# Side-chain replacements in a minibinder against peptide-methionine (R)-S-oxide reductase

The starting design was a 92-residue helical minibinder that lay against peptide-methionine (R)-S-oxide reductase mainly through its second and fourth helices.

Target sequence: MSPSLDSSPSSLPAVFPGARPEEEWRALLNEEQYRILRQKGTEKPFANRYDKHYSTHGTYNCAACDKPLYRADQKFKSSCGWPAYYDSIQGAVTRLRDPRFPDSPASEIVCANCGGHLGHVFAGEGFPTPTNQRHCVNSVSIRFEDGGLERD

Starting binder sequence: QGDVFSDEDLAFFSKGEREFIKKAMAEDNPEEGAFYLAKRGGQLARKNIPLAERVLEKFKEMARNPRFSKEFRENLAKLIESREELLRRLRQ

Here is the predicted structure of the unmutated complex.
């Protein structure tokens, strides 16, 4: 199984096809979604919807723009308090250098369509997964969709 | 108020990460710094158990510190329980 084409962080300005003015995002998103997806907040550990949620089918989609980001079979148990994925759907997630942590080896991950903040990806942690990567994702940034994948 | 985390406490992290965590703890956003530490915590426990235990003790101090909101302290307590279980398993 190969890593996503988005495995390296980008140093170039990102281009998001589904970009909207921030006032539109404020109207579409609740306060916590806006804080996390648009202002790069972090949700509380262990109290989130998807930390202990697992499925044999379906996808986890961007909560802002509904782009499928992770397949259910990419989720794994990390015991870190947030949903963890070893890879994304190809092209769904963009890695950026996080300006809050300019020297960090961790990359910010955002939805490739709308630029919504998802969390961070860490590498080399030694989990027994195909990529040895952990996309550490805020549950508020995603929404599970259980039926669409099998029909398509 | 003194530093919650020294550079030695944060030796696992990069210089930029340490600066972020310390700045967040000193300013109006201590919860963001603490949760970033929590996101990296599983990696730390798997790579360096003694250091993970030191960081866990600092989390316990924060969980009892009324400077932080009740909601933050309650969530940190859940994180502490999870990390204690993880460390117990890793010692076996």
């Amino acid at each position: 199984m190969s890593p996503s084409l988005d495995s390296s962080p980008s140093s170039l300005p990102a281009v998001f096809p589904g970009a909207r003015p921030e006032e539109e995002w404020r109207a579409l998103l609740n306060e916590e979604q806006y804080r996390i997806l648009r202002q790069k907040g972090t949700e509380k550990p262990f109290a989130n919807r998807y930390d202990k949620h697992y499925s044999t089918h379906g996808t986890y989609n961007c909560a802002a723009c509904d782009k499928p980001l992770y397949r259910a079979d990419q989720k794994f148990k990390s015991s870190c308090g947030w949903p963890a994925y070893y890879d994304s759907i190809q092209g769904a997630v963009t890695r950026l250098r996080d300006p809050r942590f300019p020297d960090s080896p961790a990359s910010e991950i955002v939805c490739a369509n709308c630029g919504g903040h998802l969390g961070h990806v860490f590498a080399g942690e030694g989990f027994p997964t195909p990529t040895n990567q952990r996309h550490c994702v805020n549950s508020v940034s995603i929404r599970f969709e259980d039926g669409g994948l099998e029909r398509d | 108020q003194g530093d919650v985390f020294s550079d030695e406490d944060l030796a696992f992290f990069s210089k930029g990460e340490r600066e972020f965590i310390k700045k967040a703890m000193a300013e109006d956003n201590p919860e963001e710094g603490a949760f970033y530490l929590a996101k990296r915590g599983g990696q730390l426990a798997r790579k360096n158990i003694p250091l993970a235990e030191r960081v866990l003790e600092k989390f316990k101090e924060m969980a009892r510190n009324p400077r932080f909101s009740k909601e933050f302290r309650e969530n940190l307590a859940k994180l502490i329980e999870s990390r204690e279980e993880l460390l117990r398993r890793l010692r076996q």

On binder helix 2, F35, A38 and K39 gathered around target W82, with K39 also reaching target H120, F122, R134 and C136. At one end of this group, binder E32 formed a salt bridge with target R100; at the other, binder Q43 and R46 met target E125 and F127, respectively. Helix 4 covered target K44, F46 and C80, while helix 1 and the adjoining loop touched target F101, D103 and S104.

All structures and changes in binding described here were computed from predicted interfaces, and none was measured. Each round applied replacements to the best design so far, called the incumbent, and compared the variant with it.

## 1. Q43->H

The replacement Q43->H left predicted binding about the same. Histidine rested against target E125 from helix 2, as glutamine had, suggesting that either polar side chain could supply this contact. The starting design remained the incumbent.

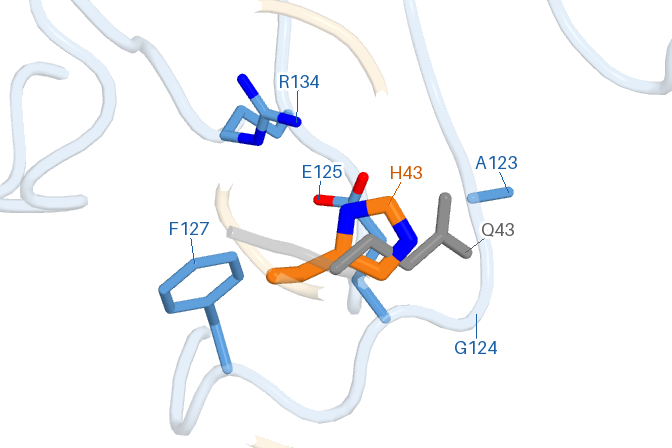
Binder Q43->H near target E125, F127 and R134, with the old side chain in gray, the new one in orange and target residues in blue. Throughout, dashed lines are the polar contacts of just the one model drawn; a bond that most other predictions lack is treated as absent in the text.

## 2. L79->F

With L79->F, the modelled interface was essentially unchanged in quality. Both side chains lay against target F46 from helix 4, and an aromatic ring apparently offered no advantage over aliphatic packing. Leucine was kept.

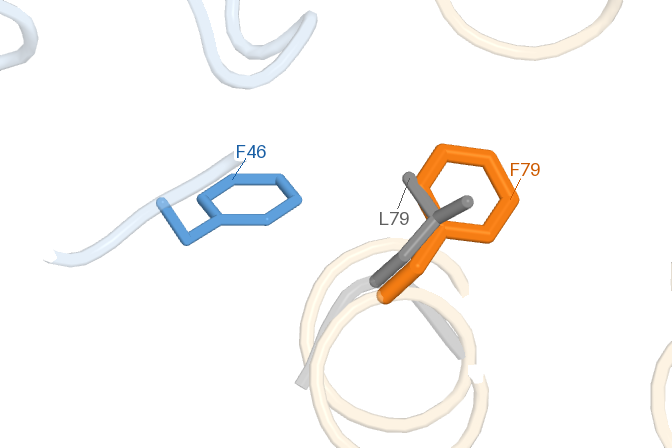
Binder L79->F beside target F46.

## 3. E32->L and Q43->S

Together, E32->L and Q43->S were expected to reduce affinity. In the incumbent, these helix 2 positions paired with target R100 and touched target E125, but the variant could not be placed reliably, leaving its contacts unknown. Leucine cannot form a salt bridge and serine has little reach, so either might have contributed. Neither was retained.

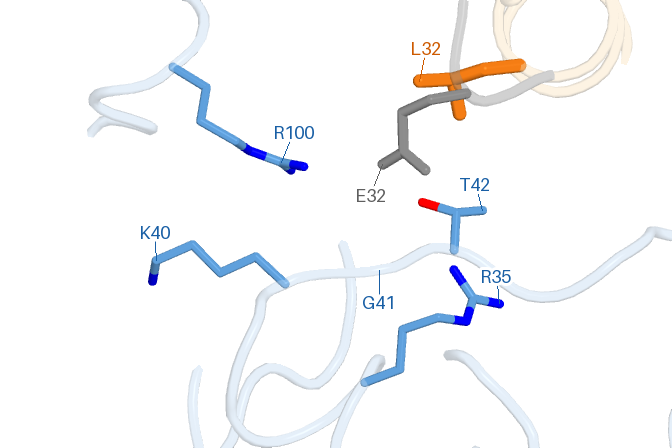
Binder E32->L with target R35, G41, T42 and R100.

## 4. F20->I and R46->V

The variant carrying F20->I and R46->V was predicted to bind worse and was set aside. Binder F20, on helix 1, had met target F101, while binder R46 had lain against target F127. No dependable arrangement emerged for the variant. Shorter, β-branched side chains may have reached these rings poorly or suited the helices less well.

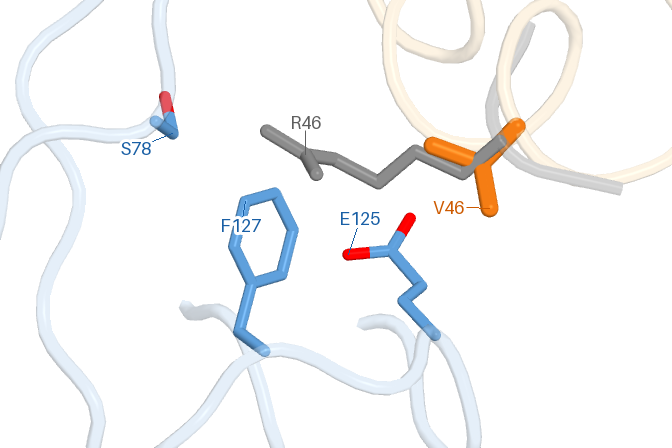
Binder R46->V, overlaid on the earlier design's pose, with target S78, E125 and F127.

## 5. E32->R

On its own, E32->R was computed to be unfavorable, and glutamate stayed. The replacement put a positive charge where the binder had formed a salt bridge with target R100. Repulsion was a plausible cause, although the variant's position was too uncertain to show it.

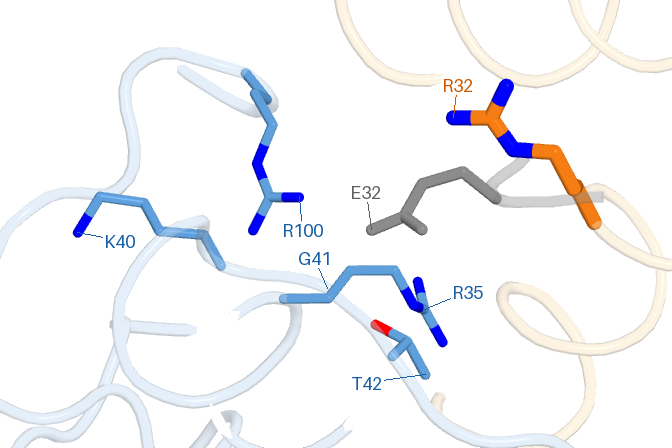
Binder E32->R with target R35, K40, T42 and R100.

## 6. E17->L and F35->N

The modelled interface deteriorated with E17->L and F35->N, and both were discarded. Binder E17 had hydrogen-bonded to target S104, and binder F35 had nestled against target K44, P45 and W82. The new contacts could not be established. Leucine lacks a hydrogen-bonding side chain and asparagine lacks a broad nonpolar face, but the two losses could not be weighed separately.

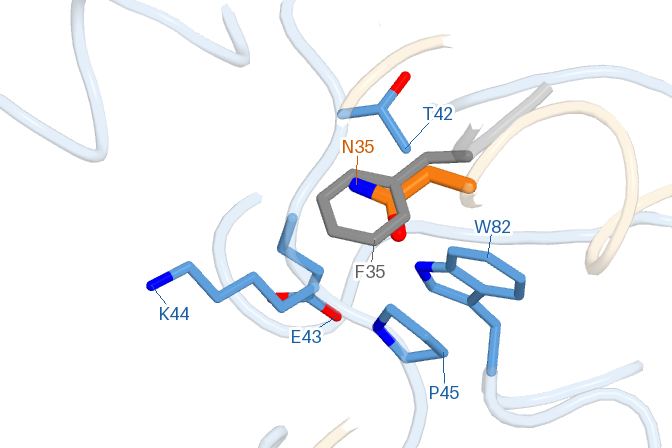
Binder F35->N with target K44, P45 and W82.

## 7. F20->L and R46->E

Combining F20->L with R46->E was expected to reduce affinity, so the incumbent stood. Whether the respective contacts with target F101 and F127 survived was unclear, because the binding arrangement was unresolved. Neither new residue is β-branched, so loss of the original ring or the arginine offered a better common explanation for this round and round 4.

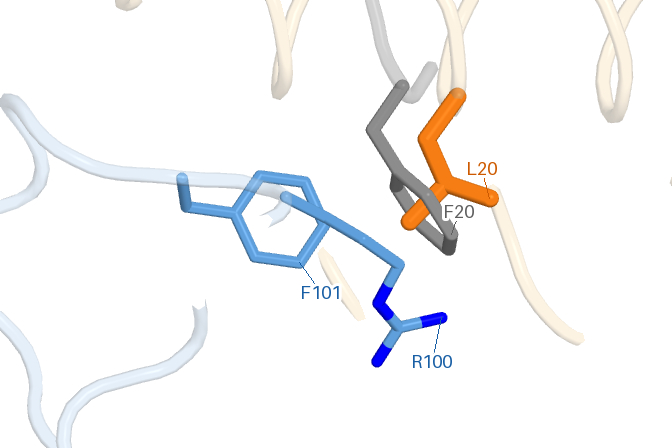
Binder F20->L beside target R100 and F101.

## 8. E32->S

A binder with E32->S alone was predicted to bind worse and was not adopted. Serine removed the carboxylate that had paired with target R100, and again no trustworthy placement resulted. Since a small neutral residue also fared poorly, losing glutamate itself seemed to matter, beyond any repulsion from arginine.

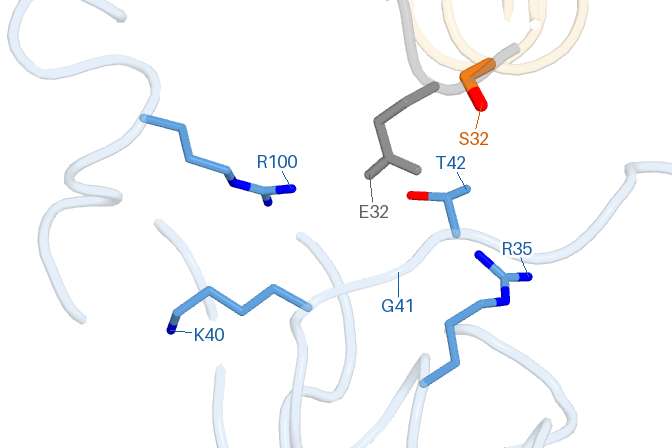
Binder E32->S with target R35, G41, T42 and R100.

## 9. F35->Y and K39->Q

The modelled interface improved greatly with F35->Y and K39->Q, and this variant became the incumbent. On helix 2, Y35 preserved the contacts with target K44, P45 and W82 and extended them to T42 and E43. Binder Q39 still lay against target W82, F122 and C136 and kept a backbone hydrogen bond with R134, although lysine's hydrogen bond to target H120 disappeared.

Elsewhere, binder E32 gained contact with target G41 and T42, including a hydrogen bond to the T42 backbone, while binder E71 no longer packed against target K44. Tyrosine's hydroxyl may have suited the polar edge of this loop, and glutamine may have avoided the cost of burying a charge among aromatic residues. Neither replacement was tested alone, so the gain belonged to the pair.

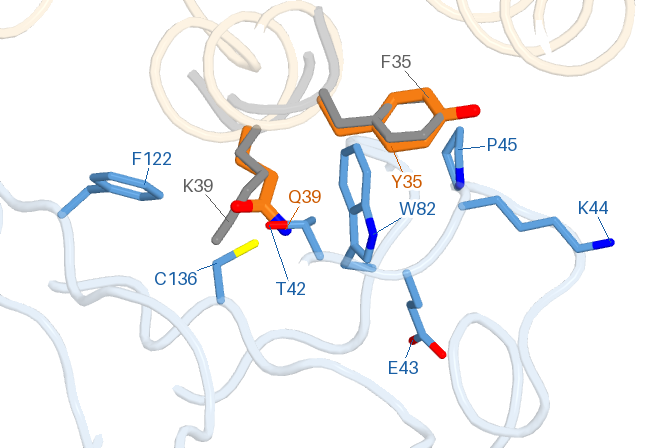
Binder F35->Y and K39->Q with target T42, E43, K44, P45, W82, F122 and C136.

## 10. E32->D and Q39->M

The pair E32->D and Q39->M was computed to be strongly unfavorable and was dropped. Aspartate formed a salt bridge with target R35 but lost glutamate's packing against target G41 and T42 and its hydrogen bonds to T42. Methionine reproduced glutamine's contacts. The shorter reach of aspartate offered one explanation, though losing the amide at binder position 39 could also have been costly.

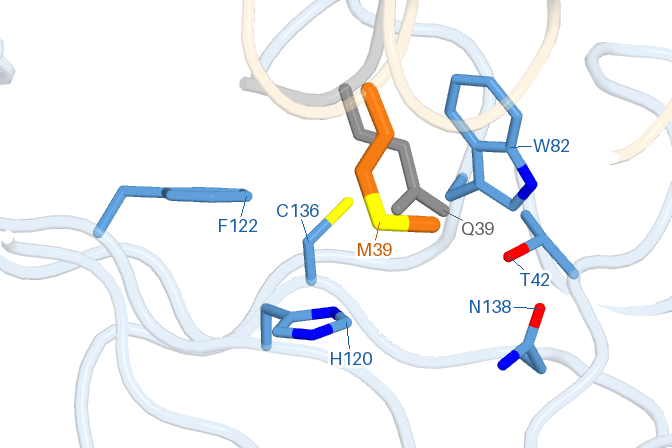
Binder Q39->M with target W82, H120, F122 and C136.

## 11. Q39->E

With Q39->E, the design was predicted to bind far worse, and glutamine was retained. The amide had fitted among target W82, F122 and C136, whereas the variant had no reliable placement. Because the two side chains are nearly identical in shape, the likely difficulty was a partly buried negative charge or the loss of a hydrogen-bond donor.

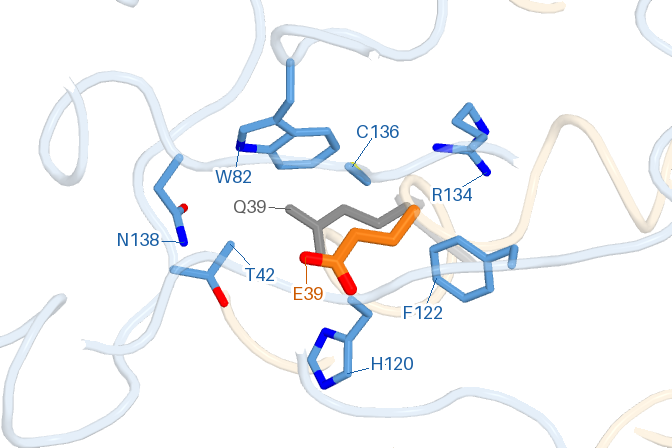
Binder Q39->E with target W82, F122, R134 and C136.

## 12. Q39->Y

Q39->Y was expected to reduce affinity sharply, leaving the incumbent in place. Tyrosine's contacts could not be determined, but its rigid ring may have been too bulky for the space glutamine occupied beside target W82, F122 and C136. Aromatic surroundings did not appear to call for another aromatic residue.

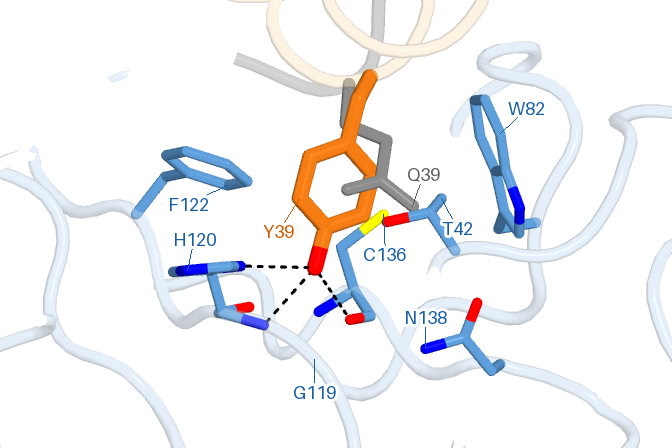
Binder Q39->Y with target W82, H120, F122 and C136.

## 13. Y36->S and Q43->V

After Y36->S and Q43->V, the modelled interface deteriorated. Binder Y36 had rested against target F101 and H120, whereas serine only grazed target T42. Binder Q43 had touched target C80, E125 and F127 and hydrogen-bonded to the S78 backbone, whereas valine found no consistent partner.

The binder also shifted: its R40, N75 and L86 gained contacts with target H120, F46 and E125, respectively, while its S14 and K15 let go of target D103. Shortening both helix 2 side chains probably removed support for the earlier orientation. Neither replacement was carried forward.

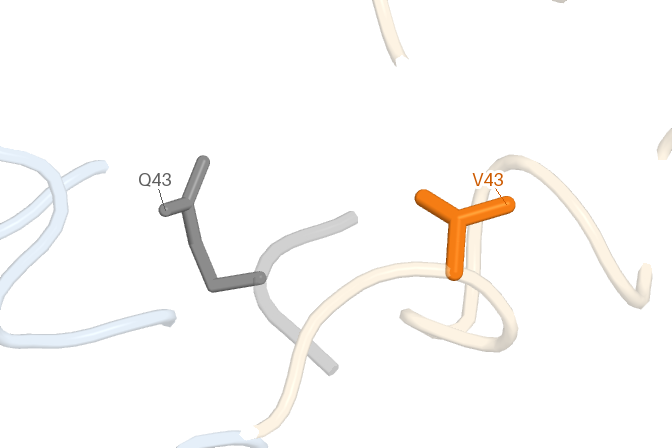
Binder Q43->V, with the old binder overlaid on the new pose and no target residue near enough to be drawn.

## 14. G42->H

The replacement G42->H was expected to enhance affinity, and it joined the incumbent. Glycine, on helix 2, had only brushed target C80 and R134, while histidine settled against C80 and F127. The ring plausibly filled vacant space, and replacing glycine may also have steadied the helix.

Neighboring contacts rearranged as well. Binder Y36 gained a hydrogen bond to target S104, and binder Q43 and R46 bonded to the backbones of target A123 and E125, respectively. In exchange, Q43 ceded target C80 and F127, and binder K47 lost its hydrogen bond to the target G124 backbone.

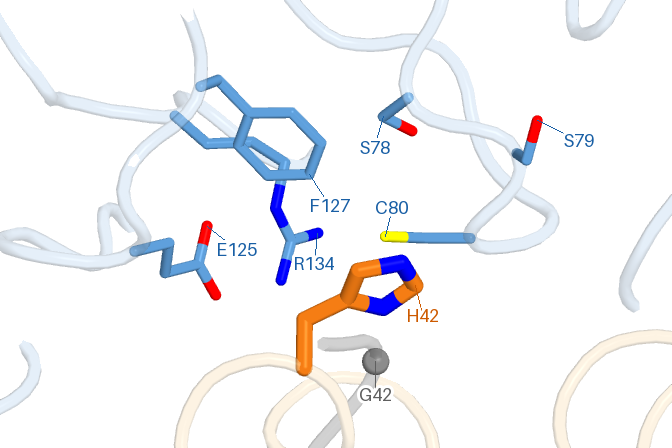
Binder G42->H with target C80, E125, F127 and R134.

## 15. K15->N and R83->F

K15->N with R83->F was computed to be roughly neutral, so the incumbent was unchanged. On helix 1, asparagine kept the hydrogen bond to target D103, which relied on the binder's backbone. On helix 4, phenylalanine lost arginine's packing and hydrogen bond with target C80 and made no lasting contact of its own. The contacts did not explain why this loss cost so little.

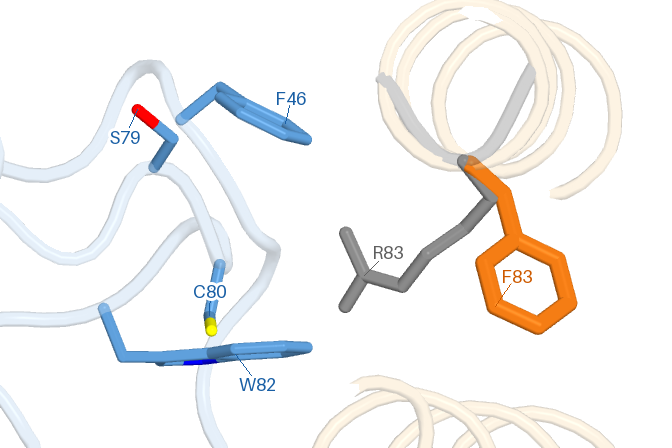
Binder R83->F with target F46, S79, C80 and W82.

## The resulting design and the target's preferences

The best design carried F35->Y, K39->Q and G42->H and was predicted to bind far better than the starting design, with a confidently modelled interface.

Final binder sequence: QGDVFSDEDLAFFSKGEREFIKKAMAEDNPEEGAYYLAQRGHQLARKNIPLAERVLEKFKEMARNPRFSKEFRENLAKLIESREELLRRLRQ

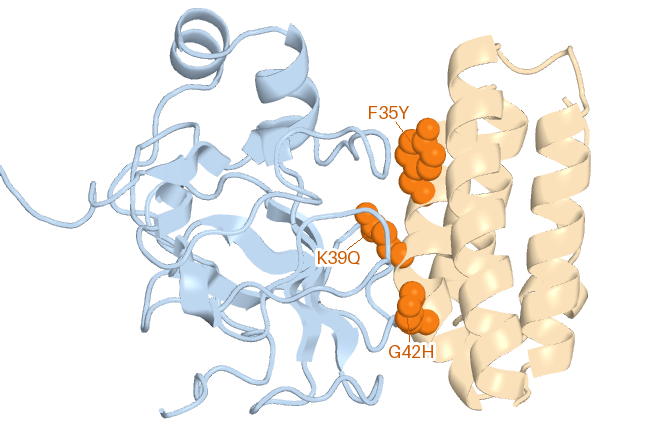
The whole final complex, with the target in pale blue, the binder in pale orange and the side chains from F35->Y, K39->Q and G42->H as orange spheres.

The predictions favored an interface centered on binder helix 2, combining tyrosine at position 35, against target W82 and the T42 to P45 loop, with a neutral amide at 39, among target W82, F122 and C136. They also favored histidine at 42, against target C80 and F127, and glutamate at 32, which in the final complex engaged target R35, G41 and T42.

Evidence from paired replacements alone supported keeping binder F20 and Y36 as aromatic partners for target F101, binder E17 as a polar partner for target S104, and binder R46 beside target E125. Histidine at 43, phenylalanine at 79 and the joint changes at 15 and 83 were tolerated where tested, without predicted benefit.

The changes to avoid, according to the predictions, were removing glutamate from binder position 32, placing an acidic or bulky aromatic residue at 39 and, less certainly, trimming the large side chains that reached the target's loops.